Target, a DUF3887 domain-containing protein from Aquimarina: MKHTLILLFSTVLSMTITAQEADAYKKVTTSFTEHFNQQDAAAIFELYTPETQNDITKEGVAAFVKGCYSQFGKLTQTEFQNTSGKVHTYTATFEKASLSMELLLDDQDKIISIQFDQL

Starting minibinder, 92 residues: EVVIEVGDFKARLIFVDDYPAVAIVDFKSRGRLHRLIRVFQGQGEGKSIRSLEEFEEKLFRKAVEEDRPYVVELIEKEIEKVRERFERRRRQ

Modelled complex:
């Protein structure tokens, strides 16, 4: 008399698919942080794509850097949160505020878009 | 900087060299304090206007449950002043 006990071992591998920060994005956020804290608007301008450089001005980038630095102080940390497509979302911690930062790079690791908003 | 205050609503629009740099809006909604912040990344005049309009739409959604449509109207007037200023500069 054959007794076949079929134990269904359901090892539910809980695969938490965690988005990972791309190395290029980490390098760009590090460079942005360094340039921002030095108030080096020219260096920040150079991080943008050529296409975005046609849509912005060096004076506008200088205004952004000066205004943001005077309101919030130094950028002390960018902490990766998640991705949606190629857009990376960070928490950007300044001395006086924490903001959401969304970053999109092109295939040459230049900034297509960077946007800060309230958390 | 342009400051708009109406009751418990306060908007600060910070400009550097006539470019919008930071917008900070504080208001109270049903006993809670809310803060909206937009940082403008030095885009050209058209993209700066679009970013201001996007911020206005976000503000409107947050304020719709409060009876404050006139506050959004005040922000619209400031955005139109920025648009007019950019148009004058481009044509000179």
């Amino acid at each position: 008399m054959k007794h076949t006990l079929i134990l269904l071992f359901s090892t539910v591998l809980s695969m938490t698919i965690t988005a990972q920060e791309a190395d290029a994005y980490k390098k760009v956020t590090t460079s942005f942080t360094e340039h921002f804290n030095q108030q080096d608007a020219a260096a920040i301008f150079e991080l943008y794509t050529p296409e975005t450089q046609n849509d912005i001005t060096k004076e506008g980038v200088a205004a952004f850097v000066k205004g943001c630095y005077s309101q919030f102080g130094k950028l002390t940390q960018t902490e990766f949160q998640n991705t949606s497509g190629k857009v990376h979302t960070y928490t950007a911690t300044f001395e006086k505020a924490s903001l959401s930062m969304e970053l999109l790079l092109d295939d040459q690791d230049k900034i297509i878009s960077i946007q800060f908003d309230q958390l | 900087e342009v400051v708009i205050e109406v009751g418990d609503f306060k908007a600060r629009l910070i400009f550097v060299d006539d470019y919008p740099a930071v917008a900070i809006v504080d208001f109270k909604s049903r006993g809670r304090l809310h803060r909206l912040i937009r940082v403008f990344q030095g885009q050209g005049e058209g993209k700066s206007i679009r970013s201001l309009e996007e911020f206005e739409e976000k503000l409107f959604r947050k304020a719709v449950e409060e009876d404050r449509p006139y506050v959004v109207e005040l922000i619209e007037k400031e955005i139109e002043k920025v648009r007019e200023r950019f148009e004058r500069r481009r044509r000179q």

The site combined a helical face of the target, including A63, F64, C68, Q71 and F72, with the strand running from I114 to D117. The binder's fourth strand paired with that strand, its second and third strands lay against the helical face, and a loop reached target D55 and T57. All structures and outcomes here were computed, and none was checked by experiment. Mutations always refer to the binder.

## Variant 1: Y19->F, K47->G

Y19, on the third strand, lay against target E59, G60 and A63, while K47, in the first helix, formed a salt bridge with target D55. The variant scored above the starting design and became the parent sequence. F19 retained only target E59, and G47 had no steady contact. These losses did not explain the gain, although they suggested the salt bridge was dispensable.

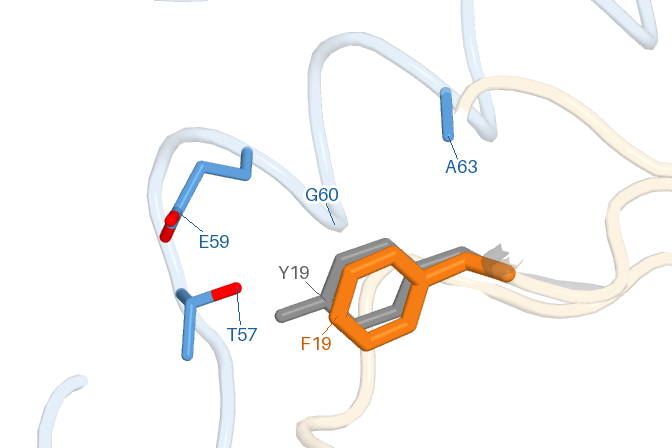
Y19->F beside target T57, E59, G60 and A63, with the old side chain in gray, the new one in orange and target residues in blue. The close-ups each come from a single predicted structure, whose polar contacts are dashed; the text goes by what most predictions agree on, which may be fewer bonds.

## Variant 2: F19->Y, V39->D

F19 touched target E59, and V39, on the fourth strand, sat among target F64, C68 and F116. The pair was computed to be highly unfavorable, and no reliable complex emerged. Tyrosine had worked at 19 in the starting design, so the likelier cause was a charged carboxylate entering a hydrophobic pocket.

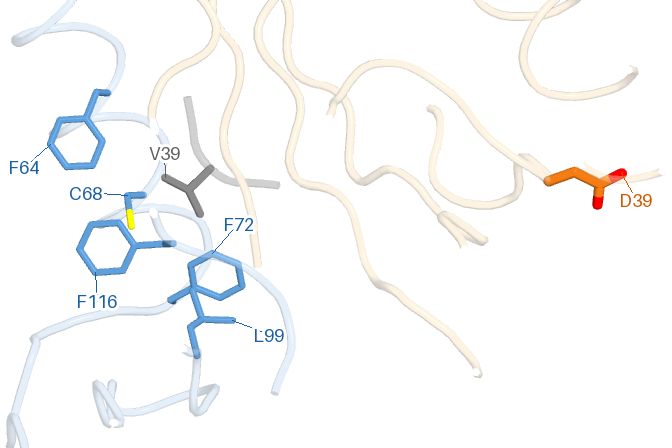
V39->D, overlaid on the earlier design's pose, with target F64, C68, F72, L99 and F116.

## Variant 3: Q43->S, K58->L

Loop residue Q43 grazed target D55, I56 and G60. K58, in the first helix, made a salt bridge to target D117 and a hydrogen bond to Q118. This variant scored below the parent sequence. S43 remained peripheral, L58 had no steady contact, and binder I37 lost contacts with target Q118. Removing the lysine's polar interactions may have loosened this end of the interface.

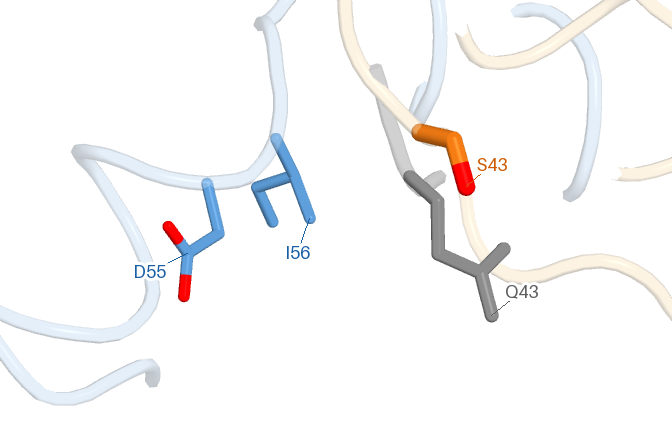
Q43->S near target D55 and I56.

## Variant 4: I24->V, R38->Q

I24, on the third strand, rested on target Q71 and F72, and R38, on the fourth, paired with target D117. Together the mutations were computed to be unfavorable. Neither new residue held a steady contact, probably because valine had less reach and glutamine lacked the charge for a salt bridge.

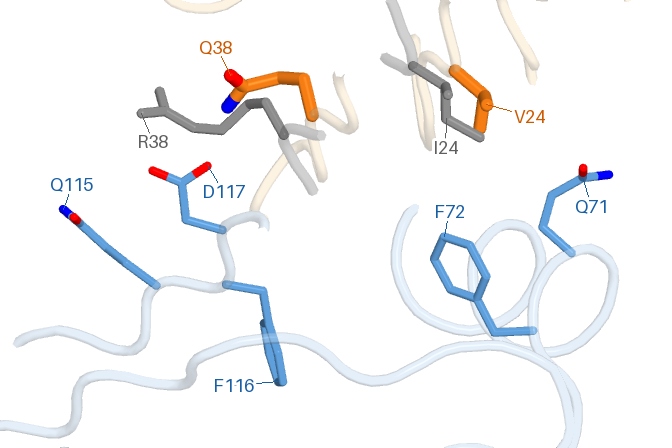
I24->V and R38->Q with target Q71, F72, Q115, F116 and D117.

## Variant 5: F19->Y, K62->E

F19 touched target E59, whereas K62, in the first helix, had no steady partner. The result scored above the parent sequence and replaced it. Y19 settled onto target G60 and A63, and E62 brushed target Q118. Better coverage of the helix may have helped, but its share could not be separated from that of the charge reversal. With tyrosine restored, only K47->G and K62->E distinguished this design from the start.

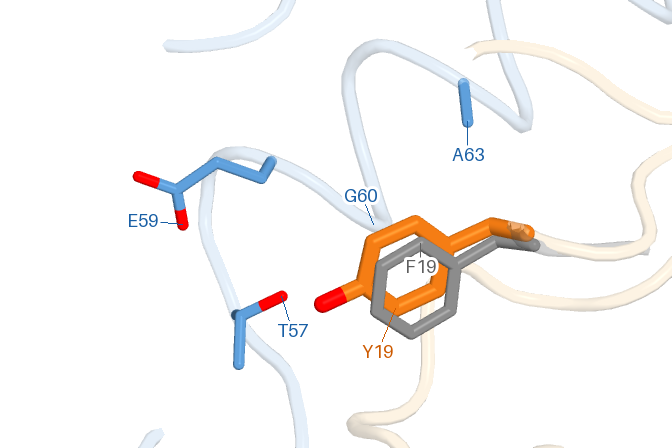
F19->Y with target T57, E59, G60 and A63.

## Variant 6: Y19->V, G42->N

Y19 covered target G60 and A63, and loop residue G42 shared a backbone hydrogen bond with target T57. The variant came in below the parent sequence. V19 reached only target A63, and N42 lost the T57 bond, lying loosely near target Y48, I56 and S113 to Q115. Binder I37 and V39 also lost strand-pairing bonds, suggesting that a side chain at 42 shifted the binder.

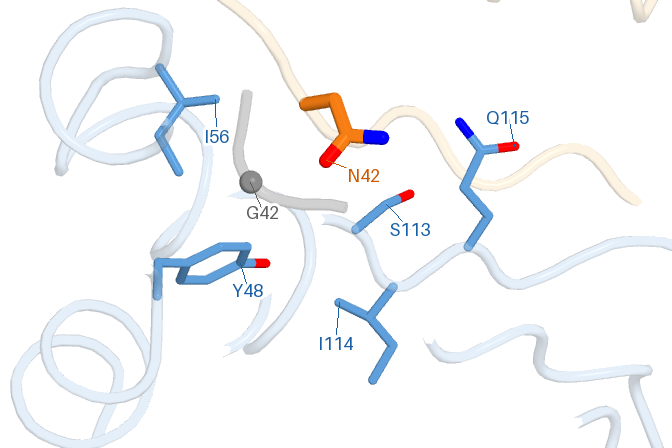
G42->N, with the old binder overlaid on the new pose, near target Y48, I56, S113, I114 and Q115.

## Variant 7: V22->W, Q41->L

V22, on the third strand, contacted target Q71 and F72. Loop residue Q41 lay against target I114 and hydrogen-bonded to its backbone. The combination scored far below the parent sequence, and its placement on the target was uncertain. Tryptophan may have been too bulky against the helix, and a leucine side chain could not replace the glutamine's hydrogen bond.

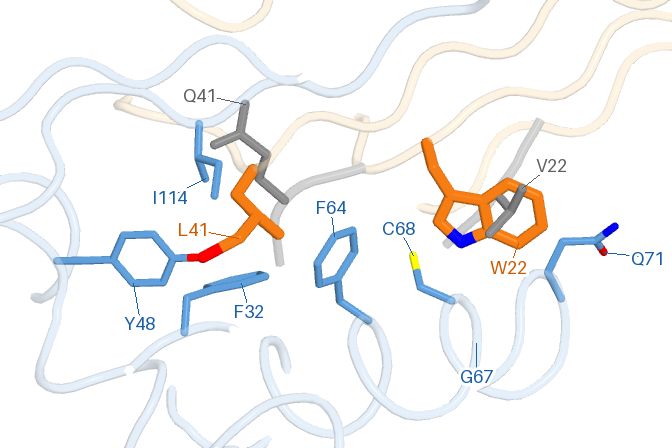
Q41->L and V22->W with target F32, Y48, F64, G67, C68, Q71 and I114.

## Variant 8: R38->Y, V39->A

R38 touched target Q115 and formed a salt bridge with D117. V39 occupied the pocket of target F64, C68 and F116, bonding to the F116 backbone. These mutations were computed to be strongly unfavorable. Y38 found no steady partner, A39 kept only target F64, and backbone pairing was lost at both A39 and binder I37. An underfilled pocket and a missing charge pair plausibly weakened the strand's hold.

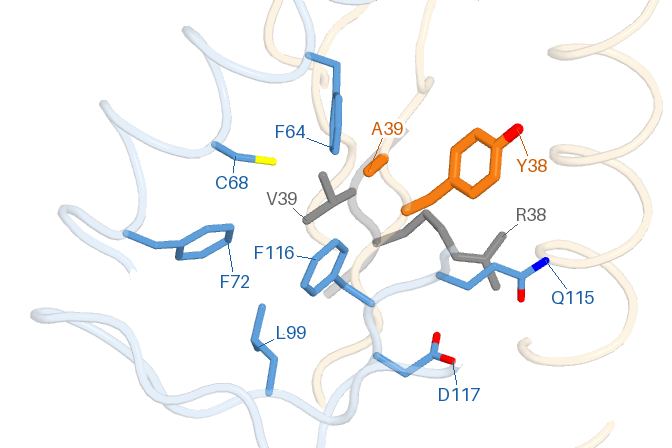
V39->A and R38->Y with target F64, C68, F72, L99, Q115, F116 and D117.

## Variant 9: V39->F, R50->Y

V39 sat in the same pocket, while R50, in the first helix, had no steady target contact. The variant fell far below the parent sequence, with no dependable docking arrangement. Phenylalanine may have overfilled the pocket, which would fit a need for both the size and the hydrophobicity of valine, though R50->Y could also have contributed.

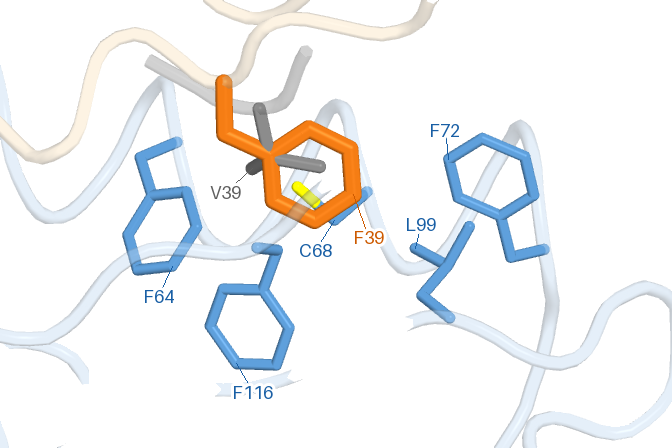
V39->F among target F64, C68, F72, L99 and F116.

## Variant 10: I37->L, Q41->E

I37, on the fourth strand, contacted target F72, L99 and Q118 and hydrogen-bonded to Q118 through its backbone. Q41 bonded to the backbone of target I114. The pair proved highly unfavorable in the computation, and the complex could not be modelled with confidence. Leucine branches differently and favors strands less than isoleucine, while glutamate lacks the amide's hydrogen-bond donor. Either difference could have mattered.

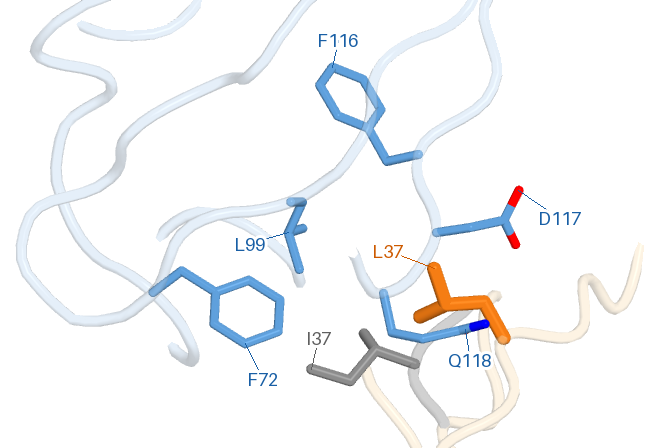
I37->L, overlaid on the earlier design's pose, with target F72, L99, F116, D117 and Q118.

## Variant 11: Y19->A, G42->A

Y19 lay over target G60 and A63, and G42 bonded to the backbone of target T57. This variant scored well below the parent sequence, by a large margin. A19 only skimmed target A63. A42 kept the T57 bond and added target I56 and V61, but binder V39 lost its backbone bond to target F116. As in variant 6, a smaller residue at 19 and a larger one at 42 seemed to disturb strand pairing.

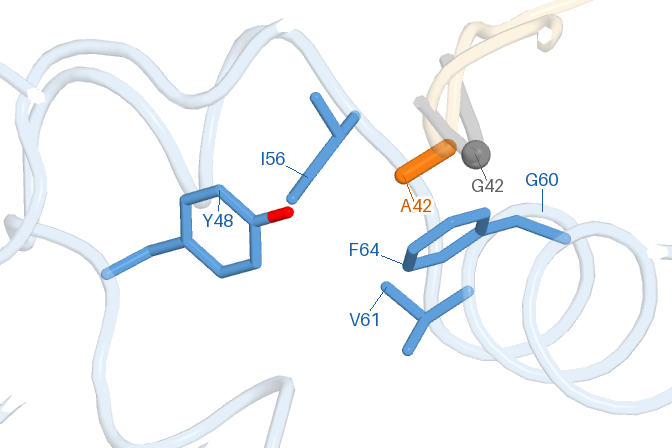
G42->A with target Y48, I56, G60, V61 and F64.

## Variant 12: Y19->F, R50->Y

Y19 contacted target G60 and A63, and R50 had no steady partner. The computed effect was strongly unfavorable. F19 covered target E59, G60 and A63, and Y50 made no steady contact, yet binder V39 and K58 lost hydrogen bonds to target F116 and Q118, respectively. Phenylalanine had been tolerated in variant 1, so suspicion fell on R50->Y, perhaps acting through the binder's own fold.

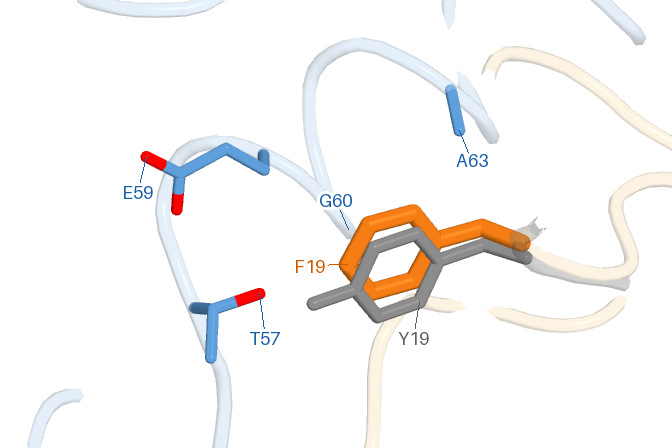
Y19->F beside target T57, E59, G60 and A63.

## Variant 13: G44->N, K58->E

Loop residue G44 shared a backbone bond with target D55, and K58 engaged target D117 and Q118. The variant scored about level with the parent sequence, which was retained. N44 kept its backbone bond and added a side-chain bond and close contact with target D55. E58 only grazed target Q118, while binder R38 lost its salt bridge and I37 and V39 lost strand-pairing bonds. Gains in the loop may have offset losses along the strand.

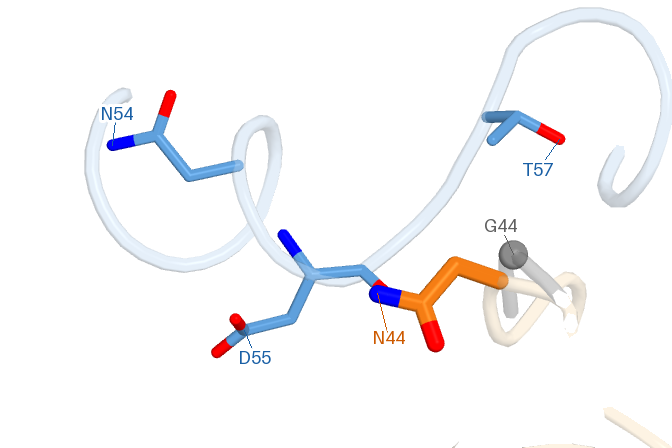
G44->N with target N54, D55 and T57.

## Variant 14: V22->Y, I37->V

V22 touched target Q71 and F72, and I37 touched target F72, L99 and Q118. Their replacement put the variant far below the parent sequence. Y22 lay against target G67 and Q71 and hydrogen-bonded to Q71, while V37 kept target L99 and a bond to Q118. Neither reached target F72, and the new hydrogen bond apparently could not make up for that lost hydrophobic cover.

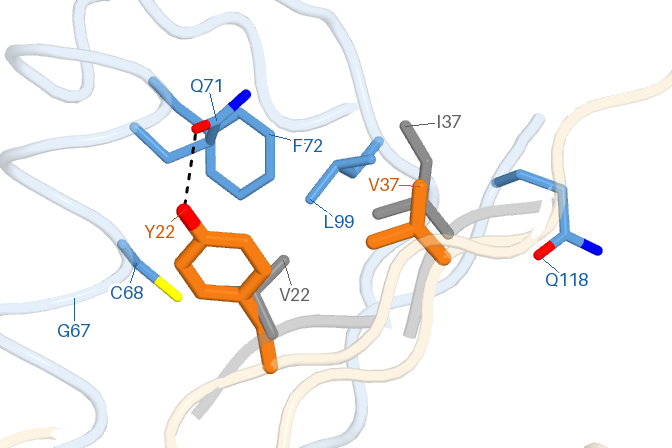
I37->V and V22->Y with target G67, C68, Q71, F72, L99 and Q118.

## Variant 15: A11->G, V64->P

Neither A11, on the second strand, nor V64, in a binder loop, had a steady target contact. The pair was computed to be favorable and was carried forward as the parent sequence. Both positions still lacked contacts, but binder Y19 gained a hydrogen bond to target T57 and contact with E59, while K58 lost its bond to target Q118. The benefit was presumably indirect, perhaps through a change in backbone shape or flexibility.

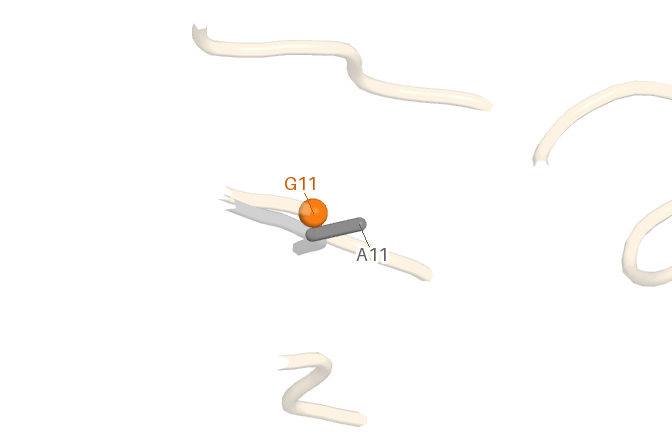
A11->G, with no target residue close enough to be drawn.

## Variant 16: L36->H, I37->S

L36, on the fourth strand, rested against target Q118, and I37 contacted target F72 and L99 while bonding to Q118. The variant scored far below the parent sequence. H36 merely brushed target Q118, and S37 made only faint contact with target D117 and Q118. Serine was probably too small and polar to cover the hydrophobic patch.

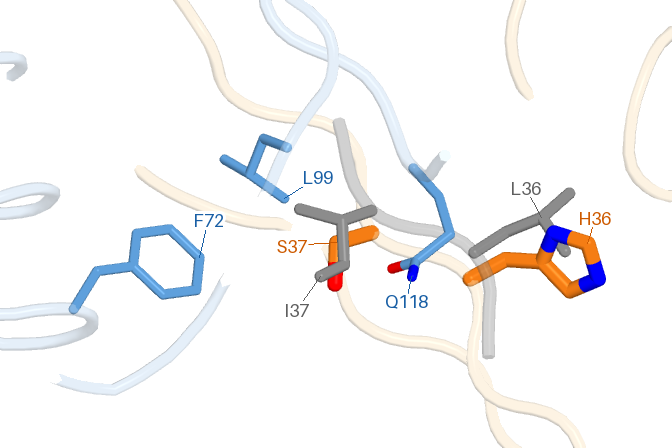
I37->S and L36->H with target F72, L99 and Q118.

## Variant 17: Y19->W, R38->E

Y19 hydrogen-bonded to target T57 and covered E59, G60 and A63, while R38 now only grazed target Q115 and D117. The mutations were computed to be very unfavorable. W19 covered the same surface without the hydrogen bond, E38 had no steady contact, and binder L36 lost target Q118. Repulsion between E38 and target D117 may have added to the cost.

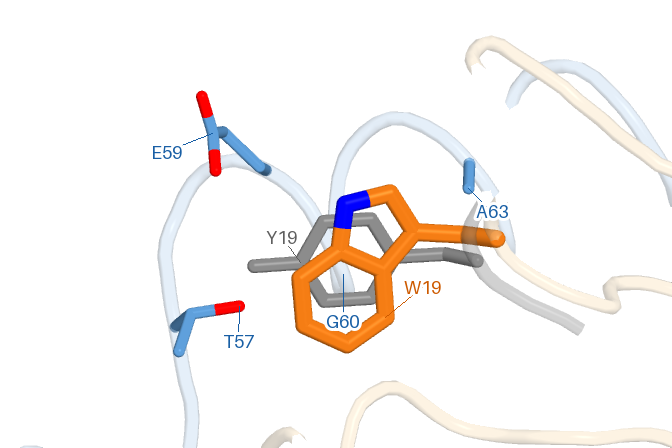
Y19->W with target T57, E59, G60 and A63.

## Variant 18: Y19->A, K58->A

Y19 spanned target T57, E59, G60 and A63, and K58 formed a salt bridge with target D117. The double alanine variant landed far below the parent sequence and gave no trustworthy pose. Truncating both side chains likely removed support from separate parts of the site at once.

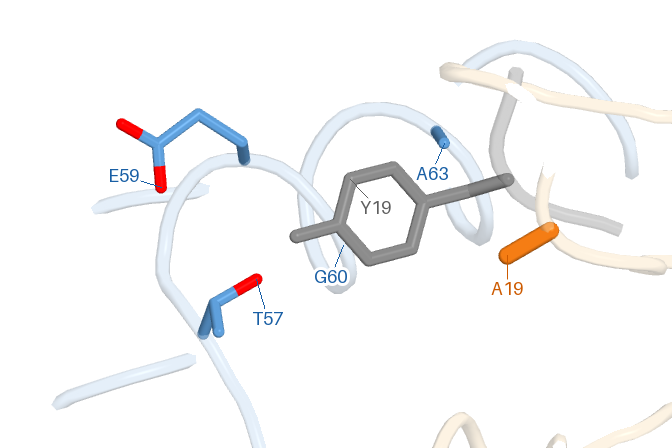
Y19->A, overlaid on the earlier design's pose, with target T57, E59, G60 and A63.

## Variant 19: I14->Q, Y19->E

I14, on the second strand, touched target Q71, and Y19 held its place at target T57, E59, G60 and A63. The computed outcome was strongly unfavorable. Q14 contacted target G67 and Q71, while E19 kept target G60 and A63 but lost T57 and E59. Replacing the ring with a negative charge near target E59 was a plausible cause, though I14->Q was not tested separately.

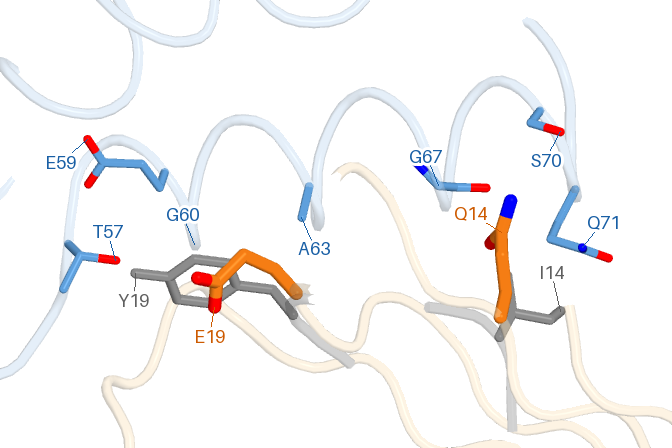
Y19->E and I14->Q with target T57, E59, G60, A63, G67, S70 and Q71.

## The resulting design

Variant 15 was the best overall, scoring far above the start with a confidently predicted interface. It carried A11->G, K47->G, K62->E and V64->P, none of which formed a steady target contact.

Final sequence: EVVIEVGDFKGRLIFVDDYPAVAIVDFKSRGRLHRLIRVFQGQGEGGSIRSLEEFEEKLFREAPEEDRPYVVELIEKEIEKVRERFERRRRQ

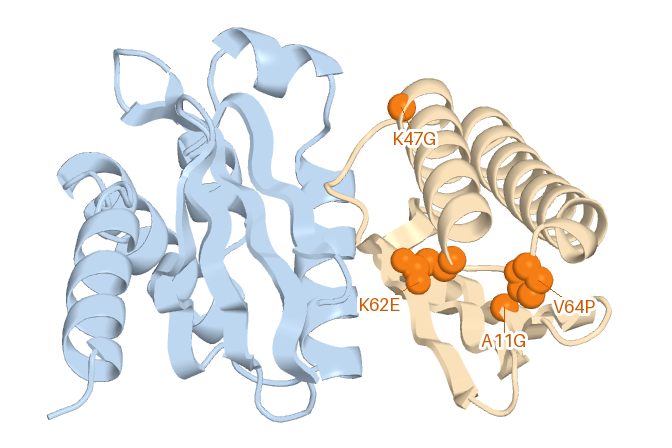
The final complex, with the target in pale blue, the binder in pale orange and side chains that differ from the start as orange spheres.

## What the target wants

Because mutations came in pairs, preferences at single positions remained inferences. The predictions favored a binder strand along the target's strand edge, with valine at 39 fitting target F64, C68 and F116, and isoleucine at 37 covering target F72 and L99. On the helical face they favored compact hydrophobic residues, with binder I14 at target Q71, V16 at target A63 and K66, and V22 at target Q71 and F72. Position 19 suited an aromatic ring over target E59, G60 and A63, with tyrosine also able to bond to target T57.

Around that core, the predictions favored binder Q41 bonding to the target I114 backbone, glycine at 42 against target T57, and positive charge at 38 and 58 near target D117, although a variant lacking K58 held level when it also carried N44. They disfavored variants with charged, smaller or bulkier residues at 39, even conservative changes at 37, large rings at 22, small residues at 19, acids at 19, 38 or 41, or tyrosine at 50. Improvement came from keeping the central contacts and changing positions outside them.